# A minibinder interface with Arabidopsis ABCG3

The target is ABC transporter G family member 3 (ABCG3) from Arabidopsis thaliana.

Target sequence: IAWKDLTVTMKGKRKYSDKVVKSSNGYAFPGTMTVIMGPAKSGKSTLLRALAGRLPPSAKMYGEVFVNGSKSHMPYGSYGFVERETQLIGSLTVREFLYYSALLQLPGFLFQKRSVVEDAIQAMSLSDYANKLIGGHCYMKGLRSGERRRVSIARELVMRPHILFIDEPLYHLDSVSALLMMVTLKKLASMGCTLVFTIYQSSTEVFGLFDRICLLSNGNTLFFGETLACLQHFSNAGFPCPI

Starting minibinder sequence: SPEDLQELARKIIRLVRELYRALLLAYQGDPEEALRKIEDLEREIEELEDKIGKYSPLRAKYLREQVEKLREWIEYIRKIIEELLRE

The predicted pose of the binder on its target:
């Protein structure tokens, strides 16, 4: 996926539009992790939604998005989008929840749907949790936040997307769970899924796992390129995360 | 009592799981039996609502919200099962 001169405006409370993303350019190669980094209100979630075709009606996009060299409009089912917060069914086990999603979204025989579910469980390192209740509310204990986040991603993997967009995969995760999430996503990318996601901050260990970085501030792209090139470009100055 | 509310919560959990099993049964080739199970679930939910209704709205707010979500999910699944019965 690639974008060129991408500008997004939002209709404000006043008459005119605020530019939330300003003339951004970038790309993500197949099977890689491309991260959009920036502080709050940098435009990172808006850029992610623009690339996925998920902008709200109050937003207008200018510029172009290309998928495999073709102009934009991702077909339904060719990509996944994981919201920052997703609703899970706490009364189901992980396997049951994923199979429920497969029953509703996929054609084919039941054994084929089971196979897709087992693949998603393996891909998100959920094998030890597959028969556990998701839970997560005052009347029922369940999975911890890291496992819950992996389940929300696994649900999108059921459709076998070529590109997966994730809004803040590390949201509310402790440092150990965040590292495990990134290692899991890196492995997922290596198996052929193209990942594009937003991150507010990262540790040095997590930062080293990204293939490409898009740094945003106030809607401006401060840097786009490979992770090593990003480190060289800033020479320990201007990075949003400590090194 | 807090223990009585916990028992009602556990019943909601069981009903959600039975709804999932009804959906699975429909896809396994028996949507007519799946609909009968849906009708049973609706009766159990009415009984559950009556029991929850004996508590003040503040004490049972969470359970009332969960039952409302369950009714929405049942209606959604019923429509899917009815479509499976049609051709």
């Amino acid at each position: 996926i690639a974008w060129k001169d991408l500008t997004v405006t939002m209709k404000g409370k006043r008459k005119y539009s605020d530019k939330v993303v300003k003339s951004s350019n970038g790309y993500a190669f197949p099977g890689t992790m491309t991260v959009i980094m920036g502080p709050a209100k940098s435009g990172k979630s808006t850029l992610l939604r623009a690339l996925a075709g998920r902008l709200p009606p109050s937003a207008k996009m200018y510029g172009e998005v290309f998928v495999n060299g073709s102009k934009s409009h991702m077909p339904y089912g060719s990509y996944g989008f994981v919201e920052r917060e997703t609703q899970l069914i706490g009364s189901l086990t992980v396997r049951e929840f994923l199979y429920y999603s497969a029953l509703l979204q996929l054609p084919g025989f039941l054994f084929q749907k089971r196979s897709v579910v087992e693949d998603a469980i393996q891909a998100m390192s959920l094998s030890d949790y597959a028969n556990k209740l998701i839970g997560g509310h005052c009347y029922m204990k369940g999975l911890r936040s890291g496992e819950r986040r992996r389940v929300s991603i696994a649900r999108e993997l059921v459709m076998r997307p070529h590109i997966l967009f994730i809004d803040e995969p590390l949201y509310h995760l402790d440092s150990v769970s965040a590292l495990l999430m990134m290692v899991t996503l890196k492995k997922l990318a290596s198996m052929g899924c193209t990942l594009v996601f937003t991150i507010y901050q990262s540790s040095t260990e997590v930062f080293g796992l990204f293939d490409r970085i898009c740094l945003l501030s106030n809607g401006n792209t401060l840097f786009f390129g490979e992770t090593l090139a990003c480190l060289q470009h800033f020479s320990n100055a201007g990075f949003p995360c400590p090194i | 009592s807090p223990e009585d509310l916990q028992e009602l919560a556990r019943k909601i959990i069981r009903l959600v799981r039975e709804l999932y099993r009804a959906l699975l049964l429909a896809y396994q080739g028996d949507p007519e039996e799946a609909l009968r199970k849906i009708e049973d679930l609706e009766r159990e939910i009415e009984e559950l609502e009556d029991k929850i209704g004996k508590y003040s709205p503040l004490r049972a707010k969470y359970l009332r919200e969960q039952v409302e979500k369950l009714r929405e999910w049942i209606e959604y699944i019923r429509k899917i099962i009815e479509e499976l019965l049609r051709e």

All structures and outcomes described here are computed predictions, and none has been measured in an experiment.

## Side chains on binder helices 1 and 3

The first candidate has aspartate in place of Arg17, on helix 1 of the binder. It comes out behind in the prediction against the reference, meaning the best design so far, which for now is the starting sequence. The edit swaps a long, positive side chain for a short, negative one. Neither design can be placed reliably on the target, so contacts cannot explain the difference.

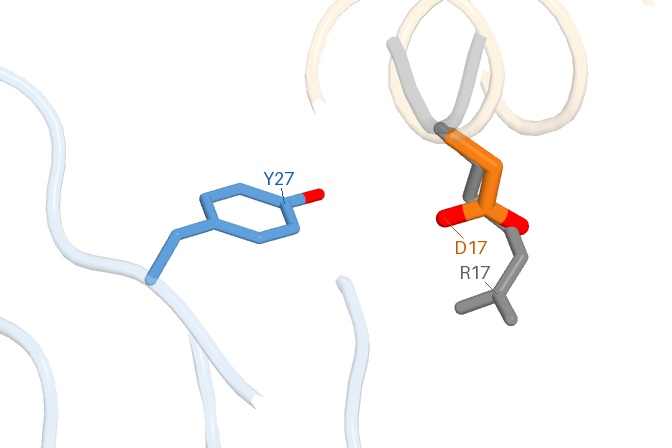
Aspartate (orange) in place of binder Arg17 (gray), with target Tyr27 (blue) and the old binder overlaid on the new pose. In every panel, a dashed line is a polar contact in that particular model; the text follows the consensus of the predictions, so the two can differ.

Next comes tyrosine in place of Trp73, on helix 3, which is predicted to be damaging. The position stays aromatic but has a smaller ring system. The docking is uncertain both before and after, so the loss cannot be traced to a contact. Trp73 stays.

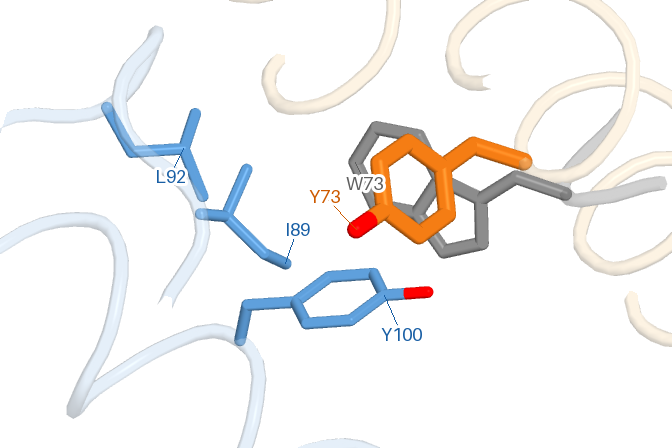
Tyrosine in place of binder Trp73, with target Ile89, Leu92 and Tyr100.

## Binder position 20 and its neighbours

Two helix 1 edits come together: phenylalanine in place of Tyr20 and isoleucine in place of Leu23. The pair is predicted to be tolerated, with no clear gain or loss. Both are conservative, one removing a hydroxyl and the other moving a branch point. There is still no dependable picture of the complex, and the reference is unchanged.

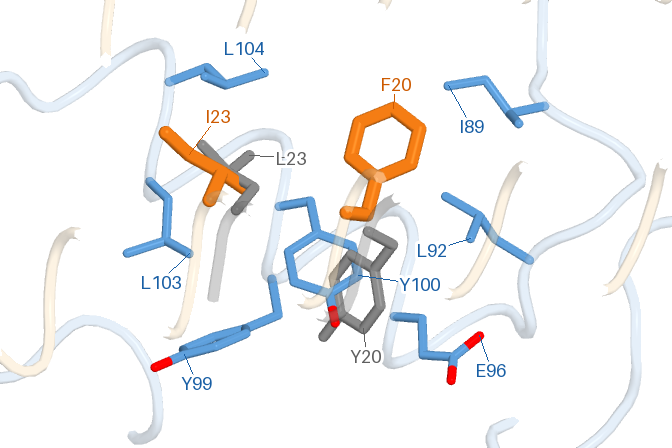
Phenylalanine and isoleucine in place of binder Tyr20 and Leu23, with target residues including Ile89, Leu92, Tyr100 and Leu104.

With tryptophan in place of Tyr20 and lysine in place of the binder's Tyr27, also on helix 1, the next candidate is expected to be a stronger binder. It settles into a defined position on the target, which the reference does not. Trp20 rests against target Ile89, Leu92, Tyr100 and Leu104, while Lys27 only grazes target Leu103.

A broad indole ring plausibly suits this patch of aliphatic and aromatic side chains, although this comparison cannot divide the credit between the edits. Both are carried into the new reference.

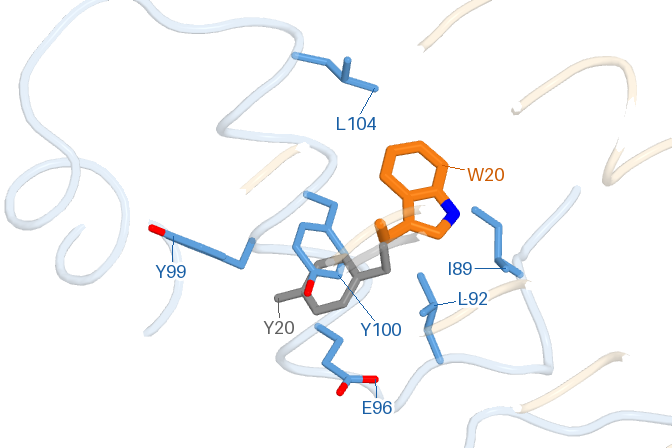
Tryptophan in place of binder Tyr20, with target residues including Ile89, Leu92, Tyr100 and Leu104.

Valine in place of Trp20 comes out far behind in the prediction. Where the reference holds its ring against target Ile89, Leu92, Tyr100 and Leu104, this candidate has no reliable placement. Lys27 is still present, so the comparison isolates position 20. Valine is hydrophobic too, which suggests that size and shape matter here as well as nonpolar character. Trp20 is kept.

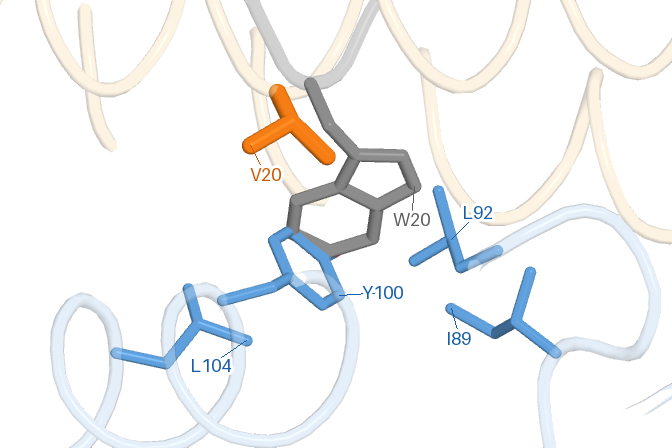
Valine in place of binder Trp20, with target Ile89, Leu92, Tyr100 and Leu104.

The following candidate combines tyrosine in place of Trp20 with methionine in place of Trp73, and is expected to be a weaker binder. In the reference, both tryptophans lean on target Ile89. Without them the docking becomes uncertain. A loss of aromatic surface is a reasonable explanation, but neither edit can be blamed alone, and neither is kept.

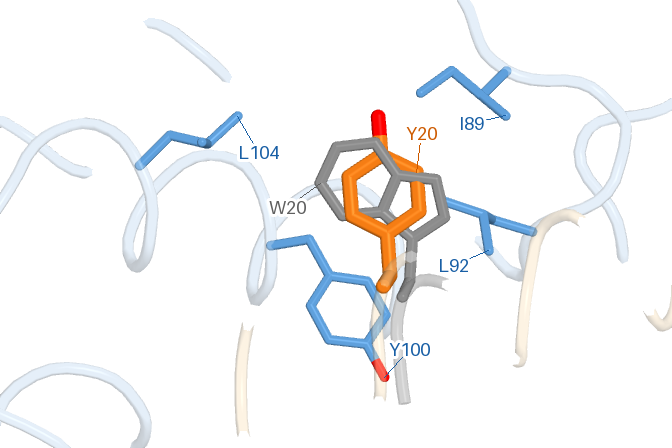
Tyrosine in place of binder Trp20, with target Ile89, Leu92, Tyr100 and Leu104.

Phenylalanine in place of Arg21, on helix 1, comes out about level in the prediction. The arginine only brushes target Glu96 and Tyr100, and the phenylalanine makes similarly faint contact with Tyr100. The position seems too peripheral in this pose for even a large chemical change to matter. The reference retains Arg21.

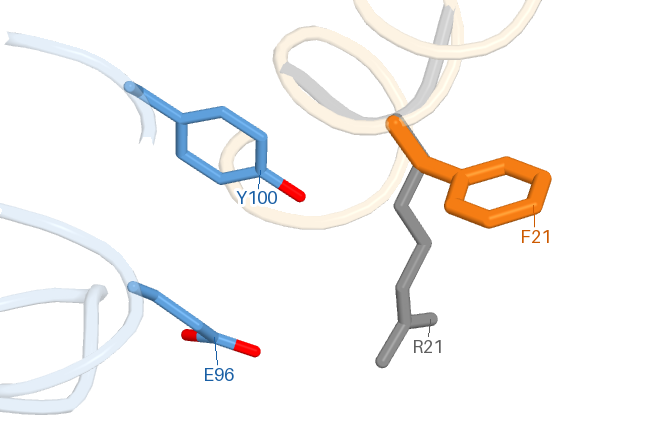
Phenylalanine in place of binder Arg21, with target Glu96 and Tyr100.

Threonine in place of Val16, one helical turn from Trp20, is predicted to be highly advantageous. Valine lies against target Ser91, whereas threonine meets both Ser91 and Leu92. Elsewhere, binder Ile12 gains contact with target Met140 and binder Ile13 with target Leu133, while binder Tyr62 leaves target Tyr139.

Threonine has nearly the shape of valine, with a hydroxyl replacing a methyl group. That may suit a spot bordered by a polar serine and a nonpolar leucine, but no hydrogen bond is modelled for it, and the gain may instead reflect how helix 1 sits. This candidate becomes the reference.

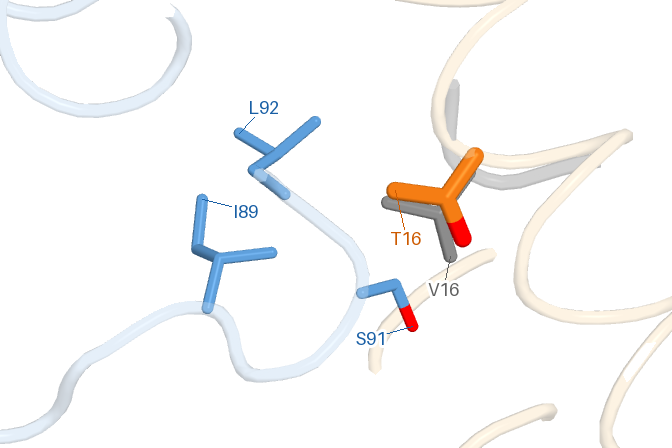
Threonine in place of binder Val16, with target Ile89, Ser91 and Leu92.

## Binder glutamines near target Tyr139 and Met140

Tryptophan in place of Gln6, early in helix 1, is predicted to be damaging. The glutamine lies against target Tyr139 and forms a hydrogen bond to its backbone. Tryptophan preserves the packing but loses the bond. On helix 3, binder Tyr62 gains contact with target Cys138 and Tyr139, and binder Leu63 with Tyr139. On helix 1, however, Ile12, Ile13 and Thr16 part from target Met140, Ser91 and Leu92, respectively.

The bulky ring appears to shift the binder at the expense of helix 1, a cost that the new contacts do not repay. Gln6 stays.

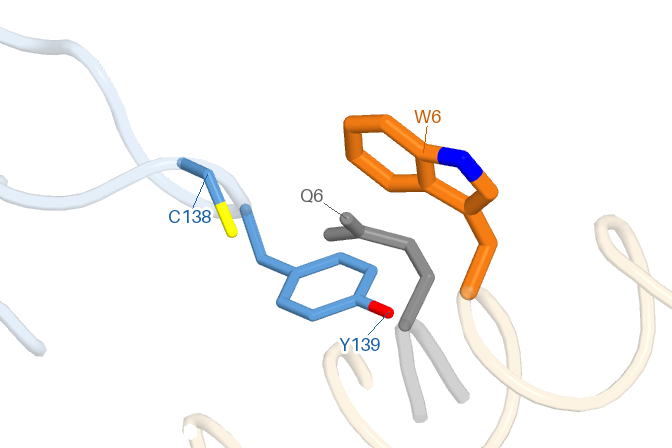
Tryptophan in place of binder Gln6, with target Cys138 and Tyr139.

Methionine in place of Gln66, on helix 3, comes out behind in the prediction. Glutamine skims target Met140, and methionine just as lightly skims Tyr139. Elsewhere, binder Arg17 meets target Ser91, and binder Tyr62 gains a hydrogen bond to target His137 and contact with Cys138. Meanwhile binder Leu5 and Gln6 lose their packing against target Tyr139, as does binder Ile12 against Met140. Loosening the start of helix 1 may outweigh the gains, and the edit is dropped.

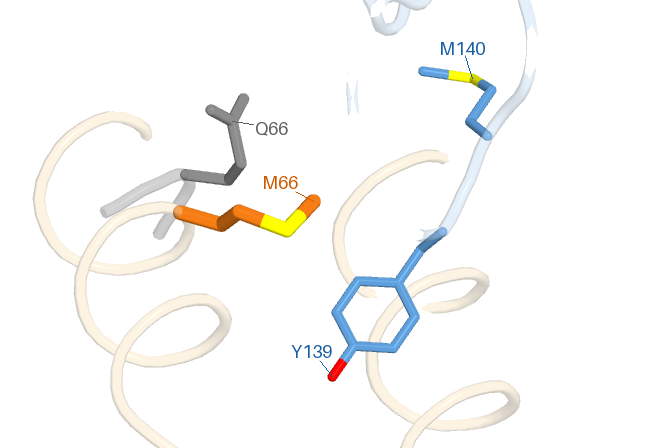
Methionine in place of binder Gln66, with target Tyr139 and Met140.

Isoleucine in place of Gln66 comes out ahead in the prediction. The binder now adopts a different pose. Instead of glutamine's glancing contact with target Met140, isoleucine sits against Leu179 and Leu180 on a target helix. Binder Trp20 also has new partners, target Lys186, Ala189 and Ser190.

Methionine is nonpolar as well, so hydrophobicity alone does not account for the result. The compact, branched isoleucine may fit these leucines better, though with the whole interface rearranged the gain cannot be pinned on that local fit. Ile66 joins the reference, and its pose becomes the basis for comparison.

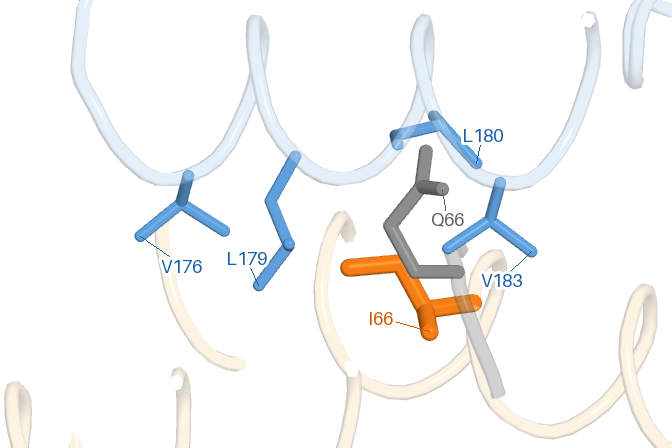
Isoleucine in place of binder Gln66, with target Val176, Leu179, Leu180 and Val183 and the old binder overlaid on the new pose.

## Along binder helix 3

A candidate with isoleucine in place of Tyr62 and glutamine in place of Trp73 is expected to be a much weaker binder. Tyr62 lies against target Glu147 and Val176 and forms a hydrogen bond with the glutamate. Isoleucine contacts Val176 and Leu180, but its side chain cannot make that bond. Trp73 covers target Lys186, Lys187 and Ser190, with a hydrogen bond to the serine, whereas glutamine keeps only the contact with Lys187.

Other contacts shift too. Among the gains is a salt bridge from binder Glu72 to target Lys187, but binder Trp20 leaves target Ala189, Leu23 leaves target Ser190, and Glu65 loses its hydrogen bond to target Tyr129. Each edit removes a ring that combines packing with hydrogen bonding, a likely cause of the decline, though their separate shares are unknown. Neither is kept.

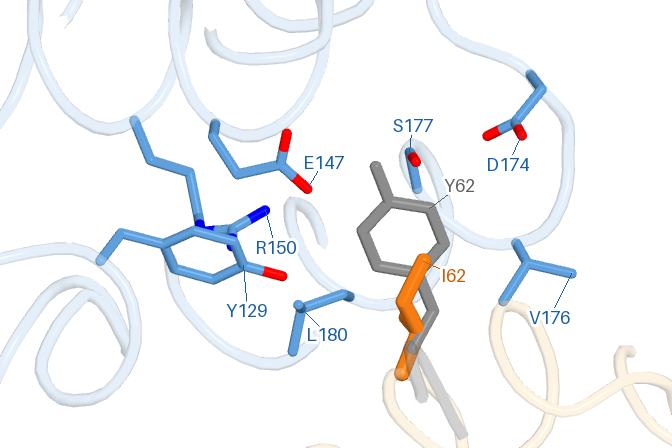
Isoleucine in place of binder Tyr62, with target residues including Tyr129, Glu147, Val176 and Leu180.

Tyrosine in place of Leu58, near the start of helix 3, is predicted to be severely damaging. Leucine rests against Arg144 in a target loop, while the tyrosine candidate cannot be docked with confidence. The longer, more rigid side chain may not fit there, but no reliable structure is available to confirm this. Leu58 remains.

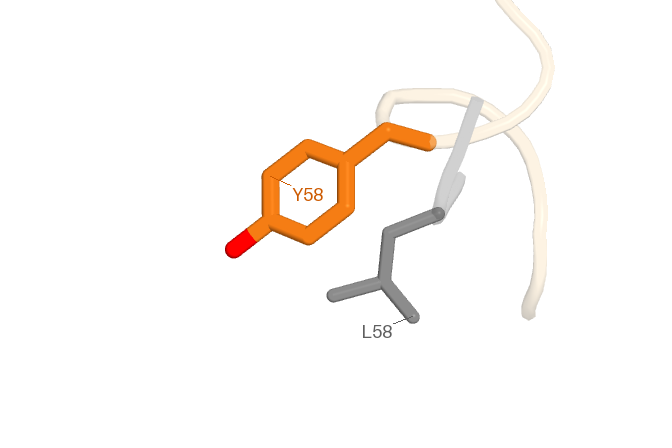
Tyrosine in place of binder Leu58, with the old binder overlaid on the new pose and no target residue near enough to draw.

## Charge on binder helix 1

Aspartate in place of Arg17, now made in the current reference, comes out far behind in the prediction. Direct contacts explain little: arginine only brushes target Gly208 and Leu209, and aspartate brushes these and Lys186. Elsewhere, binder Ala9, Ile13 and Thr16 gain contact with target Leu179, Gly208 and Val183, respectively. However, the salt bridge from binder Arg10 to target Glu205 breaks, and binder Trp20 and Leu23 lose target Ala189 and Ser190.

One possible reading is that the charge reversal disturbs helix 1 or its seating near the acidic Glu205. The same edit also sets back the starting design, so an effect on the binder itself is plausible. Arg17 stays.

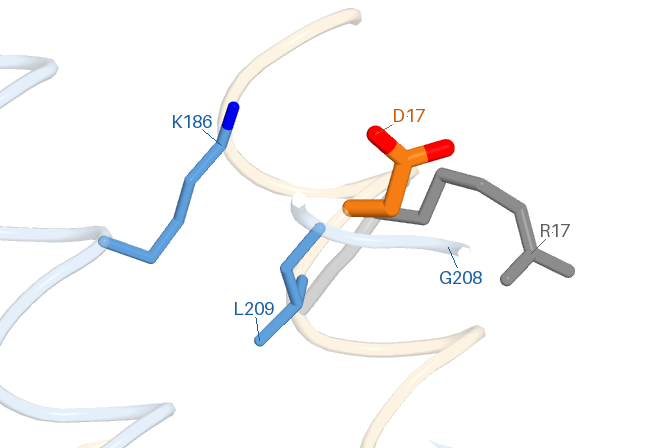
Aspartate in place of binder Arg17, with target Lys186, Gly208 and Leu209.

## The interface as a whole

The best design overall is the candidate that introduces Ile66 alongside Thr16, Trp20 and Lys27. It comes out far ahead of the start in the prediction, and its interface is modelled with confidence.

Final sequence: SPEDLQELARKIIRLTRELWRALLLAKQGDPEEALRKIEDLEREIEELEDKIGKYSPLRAKYLREIVEKLREWIEYIRKIIEELLRE

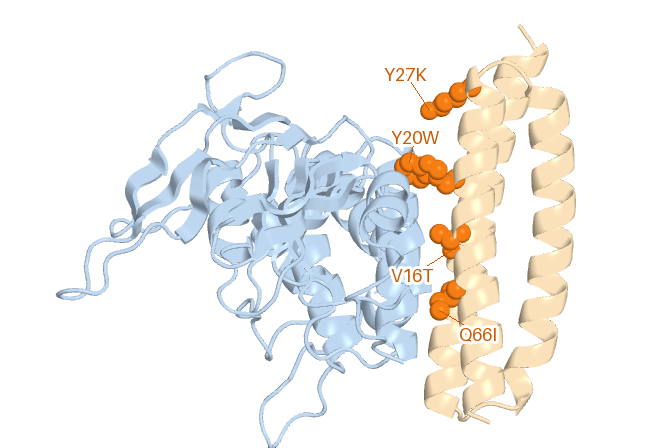
The final complex, with the target pale blue, the binder pale orange and the side chains that differ from the start as orange spheres.

The predictions favor a binder that covers target Val176, Leu179, Leu180 and Val183 with aliphatic side chains, supplied by Leu5, Ile12 and Ile13 on helix 1 and Leu63, Ile66 and Leu70 on helix 3. They also favor tryptophans at binder positions 20 and 73 beside target Lys186 and Ser190, a small threonine at 16 against target Lys186 and Leu209, and leucine at 58 against target Arg144.

Polar contacts border this core, though none is tested by a single edit of its own. Binder Tyr62 forms a hydrogen bond with target Glu147, as does binder Lys69 with target Ser125, while binder Arg10 and Glu65 form salt bridges with target Glu205 and Arg150.

The predictions argue against a small side chain at binder position 20, aspartate at 17, tyrosine at 58, and removing the rings at 62 and 73 together. Tryptophan at 6 and methionine at 66 are also disfavored, although that evidence comes from the earlier pose.